Fitting a nanobody to the sulfur carrier protein ThiS

This site on the bacterial protein ThiS sets hydrophobic valines and isoleucines right beside negatively charged glutamates. The former favor burial, while the latter are costly to strip of water, and a binder has to deal with both at once.

The target sequence is: MSAFFERMRVRYGQQEYEFSERMRVRALLEKLNVLPETVVVVRNEEIVTEDDWLDVEDEVELIRVVSGGFVGV

The starting nanobody is: QVQLVESGGGLVQAGGTLKLSCAASGSISVFIVMAWYRQAPGKQRELVASITIVDRTRYADSVKGRFTISKDNAENTLYLRMNSLKPEDTAVYYCKAQNFLRGPIYYYWGQGTQVTVSS

Structure prediction before any mutation:
């Protein structure tokens, strides 16, 4: 049985990343070279914005949006 | 102005199966996250299962392997199939849907459906 780590887990399509420190959504997007208008960020099954905090142990997913930065159109 | 209406709850014996439905009054293909929550008497509402617009699912540990979330965009309906039910699953089950339009985050709640599991 694997030990659980205190890590933020990030999924973007088929890519997966892990981080060991808290950061704002905007900082995560900078680290991944992702333009904020191209994704919606889901933290622990809730939509969050670029000013929200992401903490260790959070499950994060970036979902690519259509042109113009809107989702679901 | 989407309304969510849950159905399919009821009384069932332990070990039984129920299938909950959440019918939307509009298209569900636009929601980024849809989810089932539950609330037992005297407890906080907790996430049970979720599904995203890219069909990634997630489950609470207490229900993994027993519950399955799914959606049917053509019928605008979210489902929760519950197998091997336990008395601890007794709760009101709520449907939640979230969309992100430029500006505020929009989300909607259903009114809930009661699930009671007898021993």
């Amino acid at each position: 049985m694997s030990a659980f780590f205190e890590r933020m887990r990030v999924r973007y399509g088929q890519q997966e990343y892990e981080f060991s420190e808290r950061m704002r959504v905007r900082a995560l997007l900078e680290k991944l070279n992702v333009l904020p208008e191209t994704v919606v960020v889901v933290r622990n099954e809730e939509i969050v914005t670029e000013d929200d905090w992401l903490d260790v142990e959070d499950e994060v997913e970036l979902i690519r949006v259509v042109s113009g930065g809107f989702v679901g159109v | 102005q989407v309304q969510l209406v849950e159905s399919g709850g009821g009384l069932v014996q332990a070990g039984g199966t129920l299938k909950l439905s959440c019918a939307a009054s509009g298209s569900i293909s636009v929601f980024i996250v849809m989810a089932w929550y539950r609330q037992a008497p005297g407890k906080q509402r907790e996430l049970v299962a979720s599904i995203t617009i890219v069909d990634r699912t997630r489950y609470a540990d207490s229900v993994k392997g027993r519950f399955t979330i799914s959606k049917d965009n053509a019928e605008n309906t979210l489902y929760l199939r519950m197998n091997s039910l336990k008395p601890e699953d007794t709760a009101v089950y709520y449907c939640k849907a979230q969309n992100f339009l430029r500006g505020p985050i929009y989300y909607y709640w259903g009114q809930g459906t009661q699930v009671t599991v007898s021993s």

All structures and binding changes here are computed predictions, not measurements. Residues are numbered sequentially along each chain, without an antibody numbering scheme. Every substitution is in the nanobody, and each mutant is compared with its parent sequence, the best design up to that point.

What does Ser50→Lys/Arg58→His do in CDR2? Ser50 hydrogen-bonds to the target's Glu45, and Arg58 forms salt bridges with target Glu45 and Glu59. The mutant ranks far worse and is dropped. It has no reliable docked position, perhaps because lysine is too long for the space serine occupies, though the loss of arginine may contribute.

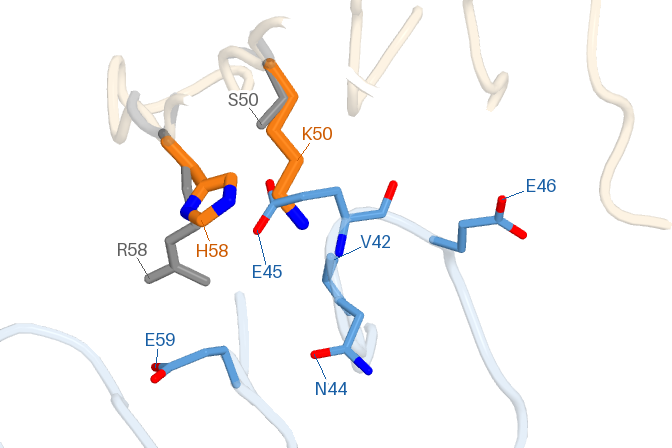
Ser50→Lys/Arg58→His near target Glu45, Glu46 and Glu59, with old side chains in gray, new ones in orange and target residues in blue. These views use one predicted model apiece and draw its polar contacts as dashes; a bond that most other predictions lack is treated as absent in the text.

How does Val33→His/Asn99→Trp fare? Val33 in CDR1 rests against target Val42, while Asn99 in CDR3 only grazes target Ile47. Predicted binding is much weaker, so the starting sequence stays. The complex becomes uncertain, possibly because a polar ring suits Val42 poorly, but the two substitutions cannot be judged separately.

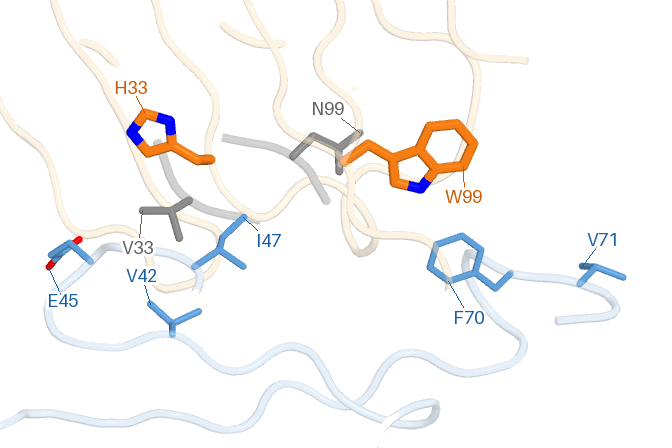
Val33→His/Asn99→Trp with target Val42, Glu45 and Ile47.

What about Val33→Ile/Arg58→Lys, which replaces the valine on target Val42 and the arginine paired with target Glu45 and Glu59? This mutant ranks better and becomes the parent sequence. Ile33 reaches target Glu45 and Glu46 as well as Val42, while Lys58 lies against Glu45 without either salt bridge. The extra packing may help, and those bridges appear dispensable.

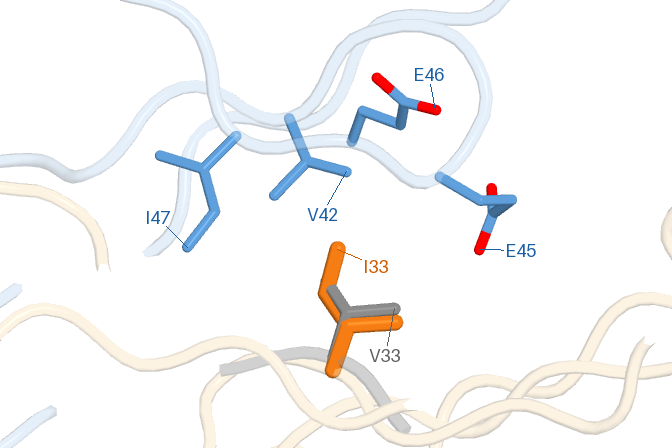
Val33→Ile with target Val42, Glu45, Glu46 and Ile47.

What follows from Ile33→Lys/Val54→Met? Ile33 touches target Val42, Glu45 and Glu46, and Val54 in CDR2 meets target Ile63. The predicted effect is strongly negative, and neither is kept. No dependable binding arrangement emerges. Despite the acids nearby, lysine may pay heavily for burying its charge against Val42, although methionine could share the blame.

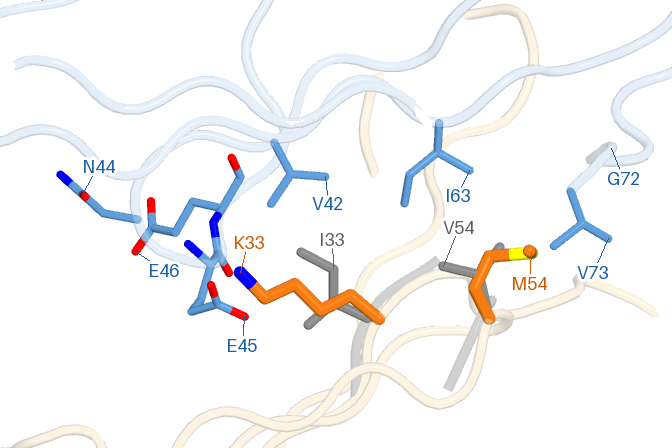
Ile33→Lys/Val54→Met with target Val42, Glu45, Glu46 and Ile63.

How does the interface respond to Ser50→Asp/Arg56→Ile? Ser50 hydrogen-bonds to target Glu45, and Arg56 in CDR2 forms salt bridges with target Glu45 and Glu61, close to the target's like-charged Arg11. The pair is predicted to be very harmful and is discarded. The nanobody's placement is unclear, plausibly because adding an acid and removing a base makes it repel the glutamates.

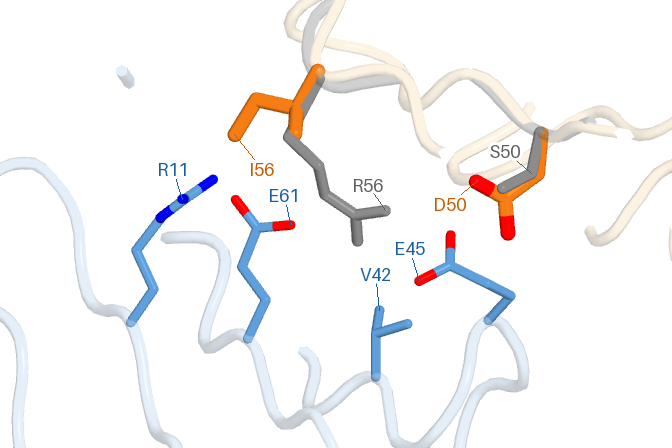
Ser50→Asp/Arg56→Ile with target Arg11, Glu45 and Glu61.

And Arg56→Tyr alone, replacing that partner of target Glu45 and Glu61? It ranks worse, so arginine stays. Tyrosine lies against target Arg11 and Glu61. The nanobody's Lys58 now pairs with target Glu45 and its Thr52 meets target Ile63, but its Ile33 loses packing and its Ser50 loses the hydrogen bond. The new contacts apparently do not repay these losses and the missing arginine bridges.

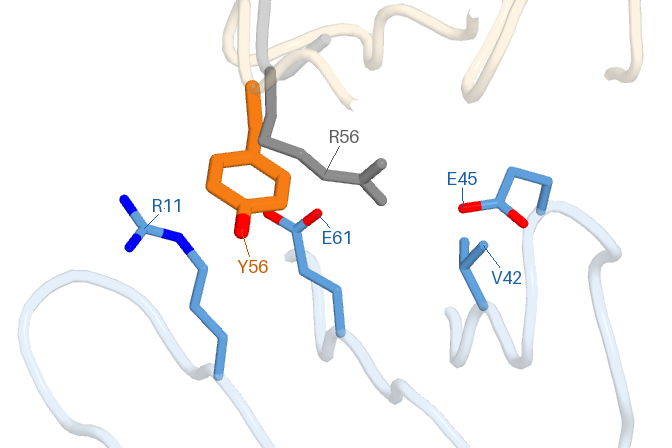
Arg56→Tyr with target Arg11, Glu45 and Glu61.

What happens with Ile32→Glu, at a CDR1 position that sits on target Val40 and Ile47? The mutant is predicted to bind far worse and is set aside. It cannot be docked with confidence, most likely because a carboxylate loses water against these hydrocarbon side chains and gets no polar partner in return.

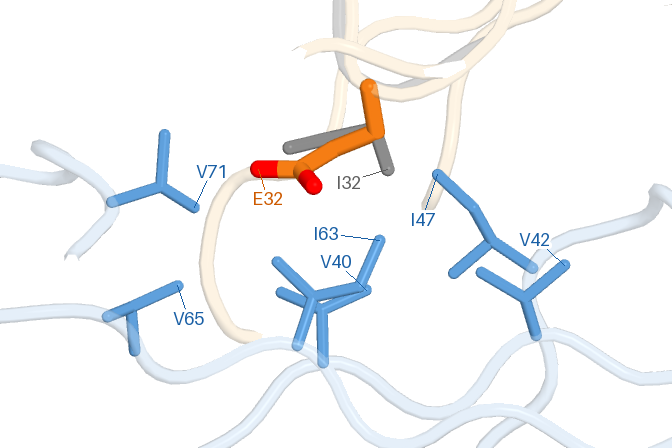
Ile32→Glu with target Val40, Ile47 and Val71.

Where does Ile33→Ser/Gln98→Tyr lead? Ile33 covers target Val42, Glu45 and Glu46, while Gln98 in CDR3 hydrogen-bonds to the target backbone at Glu45 and Ile47. Predicted binding is far weaker, leaving the parent sequence unchanged. The new contacts are uncertain, but serine offers less packing surface and tyrosine probably cannot reproduce the amide's hydrogen bonds.

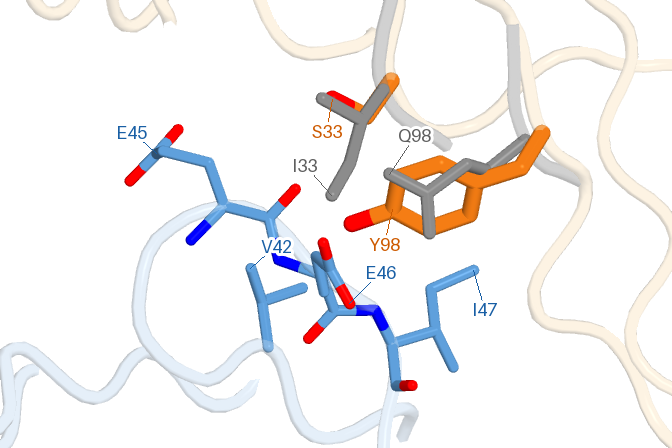
Ile33→Ser/Gln98→Tyr with target Val42, Glu45, Glu46 and Ile47.

What is the effect of Ser50→Gly/Ile53→Thr? Ser50 bonds to target Glu45, and Ile53 in CDR2 touches target Ile63 and Val71. The mutant ranks much worse and is not retained. It settles into no trustworthy orientation. Both substitutions shrink side chains, which may leave gaps, and glycine may also loosen the backbone.

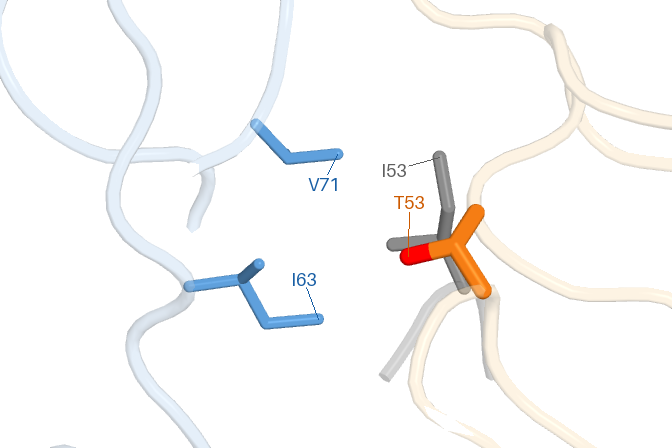
Ile53→Thr with target Ile63 and Val71.

How does Ser50→Val/Tyr107→Arg compare? Ser50 has its hydrogen bond to target Glu45, and Tyr107 in CDR3 only brushes target Ile47. The pair is predicted to be helpful, and both are carried forward. Val50 still rests on Glu45, while Arg107 forms a salt bridge with target Glu46 and a hydrogen bond to the Ile47 backbone. The nanobody's Ile33 and Ile105 also gain packing. Arginine's new bonds are a plausible cause, though neither substitution is tested alone.

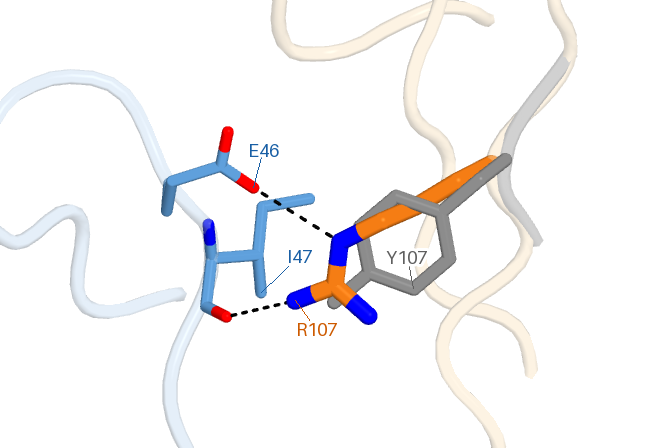
Tyr107→Arg with target Glu46 and Ile47.

What comes of Thr52→Asp/Arg56→Val? Thr52 in CDR2 makes marginal contact with target Glu61 and Ile63, and Arg56 pairs with target Glu45 and Glu61. The predicted effect is sharply negative, so both are rejected. No clear complex forms in the prediction. As with the earlier aspartate pair, a more negative CDR2 probably sits badly opposite the glutamates.

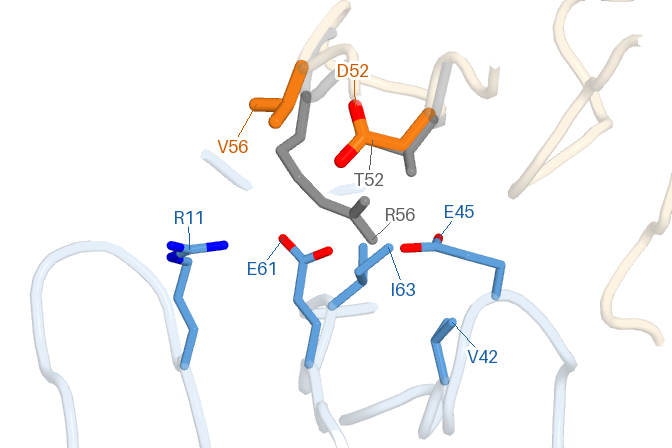
Thr52→Asp/Arg56→Val with target Glu45, Glu61 and Ile63.

What does Ile105→Pro change, where CDR3 lies across target Ile47, Val48 and Thr49? It is predicted to be harmless but no improvement, and isoleucine stays. Proline keeps the contacts with Ile47 and Thr49, suggesting that a compact nonpolar residue is enough without reaching Val48.

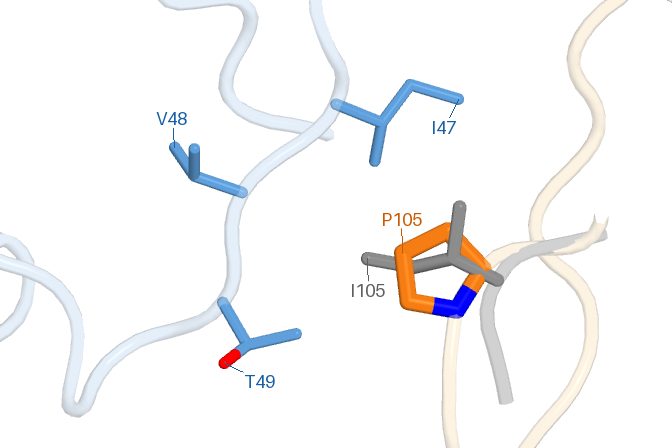
Ile105→Pro with target Ile47, Val48 and Thr49.

And Ile105→Trp, over the same stretch from target Ile47 to Thr49? This ranks far worse and is dropped. Tryptophan finds no lasting contact, and the nanobody's Ile33 and Arg107 both lose their hold on target Ile47, although its Arg56 gains packing on target Glu61. The ring is probably too bulky for this spot and unsettles its neighbors.

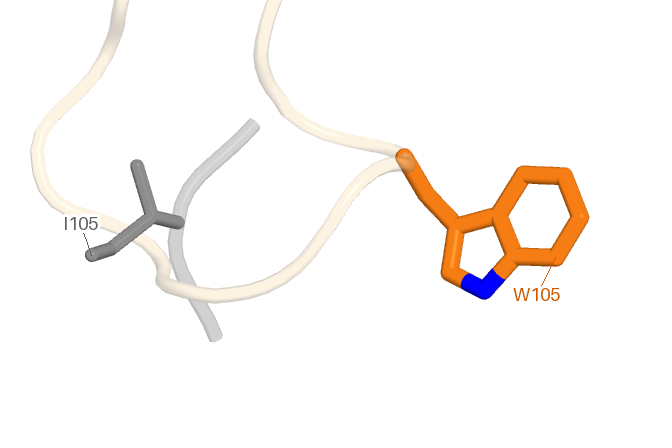
Ile105→Trp in close-up.

How does Pro104→Thr fare, at a CDR3 position with no persistent target contact? Predicted binding is stronger, and this mutant becomes the parent sequence. Threonine makes no steady contact either, and the nanobody's Val54 comes away from target Ile63. The contacts do not explain the gain, though replacing a rigid proline might let the loop settle differently.

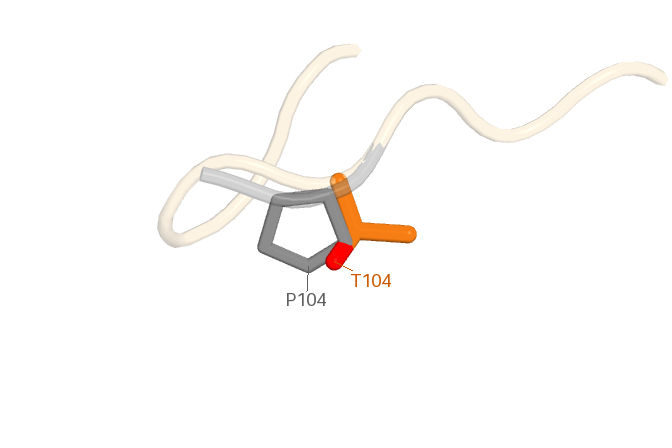
Pro104→Thr, with no target residue near enough to draw.

What about Leu101→Trp, at another CDR3 residue without a regular partner on the target? The mutant ranks about the same, and leucine is kept. Tryptophan also stays largely clear of the target, which probably explains why its bulk matters so little here.

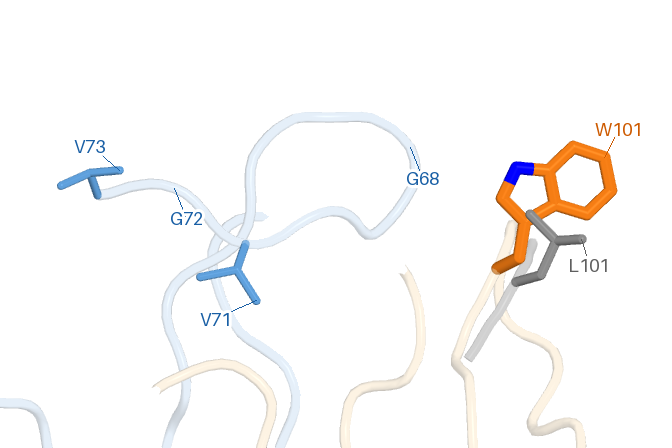
Leu101→Trp with target Gly68, Val71, Gly72 and Val73.

What does Ile33→Val/Phe100→Leu do? Ile33 touches target Val42, Glu45 and Glu46, and Phe100 in CDR3 covers target Val40 and Ile47. Predicted binding is essentially unchanged, so the parent sequence stands. Val33 retains only Val42, Leu100 keeps both of phenylalanine's partners, and the nanobody's Gln98 loses a hydrogen bond to target Glu46. Hydrophobic character seems to matter more than exact size at these positions.

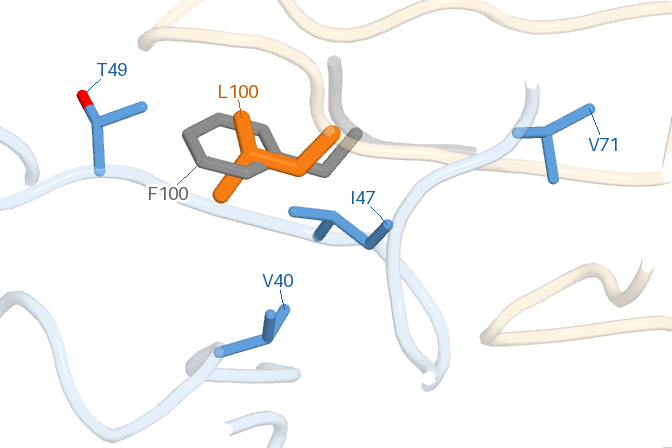
Phe100→Leu with target Val40, Ile47, Thr49 and Val71.

What happens with Asn99→Phe, where asparagine only skims target Ile47? The predicted effect is neutral, and the substitution is not adopted. Phenylalanine touches Ile47 just as lightly, suggesting that this side chain lies at the margin of the interface.

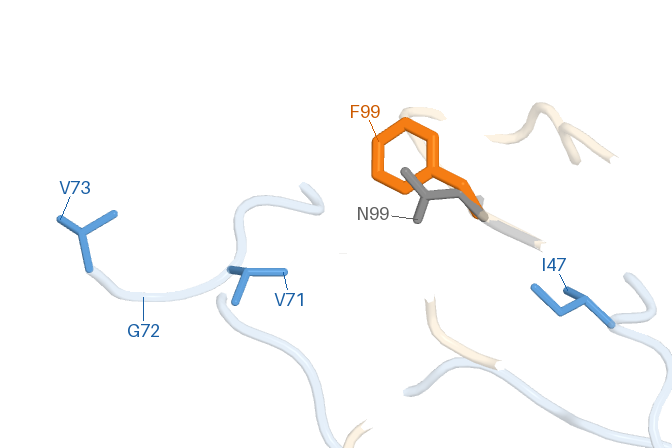
Asn99→Phe with target Ile47, Val71, Gly72 and Val73.

The best design overall carries Val33→Ile/Ser50→Val/Arg58→Lys/Pro104→Thr/Tyr107→Arg. It ranks far better than the starting nanobody, and its interface is predicted with confidence.

Its sequence is: QVQLVESGGGLVQAGGTLKLSCAASGSISVFIIMAWYRQAPGKQRELVAVITIVDRTKYADSVKGRFTISKDNAENTLYLRMNSLKPEDTAVYYCKAQNFLRGTIYRYWGQGTQVTVSS

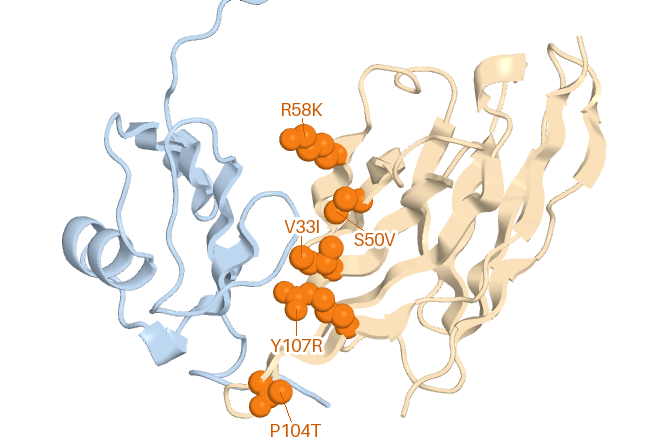
The whole final complex, with the target in pale blue, the nanobody in pale orange and side chains that differ from the start as orange spheres.

What, then, does ThiS want from a binder? The predictions favor nonpolar cover for its hydrophobic residues: the nanobody's Ile32 and Phe100 on target Val40 and Ile47, its Ile33 on target Val42, its Ile53 on target Ile63, and its Ile105 along target Ile47 to Thr49. Valine at 33 with leucine at 100 serves about as well, as does proline at 105.

Around that core, they favor positive and polar partners for the acids and exposed backbone. The nanobody's Arg56 pairs with target Glu61, its Lys96 and Arg107 pair with target Glu46, and its Tyr37 and Gln98 hydrogen-bond to that same glutamate. Gln98 and Arg107 also grip the target backbone. A small uncharged side chain, valine or serine, suits nanobody position 50 against target Glu45, and threonine is preferred to proline at 104 for reasons that remain unclear.

The clearest things to avoid in the nanobody are an acid at 32, a ring as large as tryptophan at 105 and the loss of arginine at 56. Less certainly, since the evidence comes from paired substitutions, the predictions also disfavor polar or charged residues at 33, lysine or glycine at 50, added acids in CDR2, threonine at 53 and tyrosine in place of Gln98.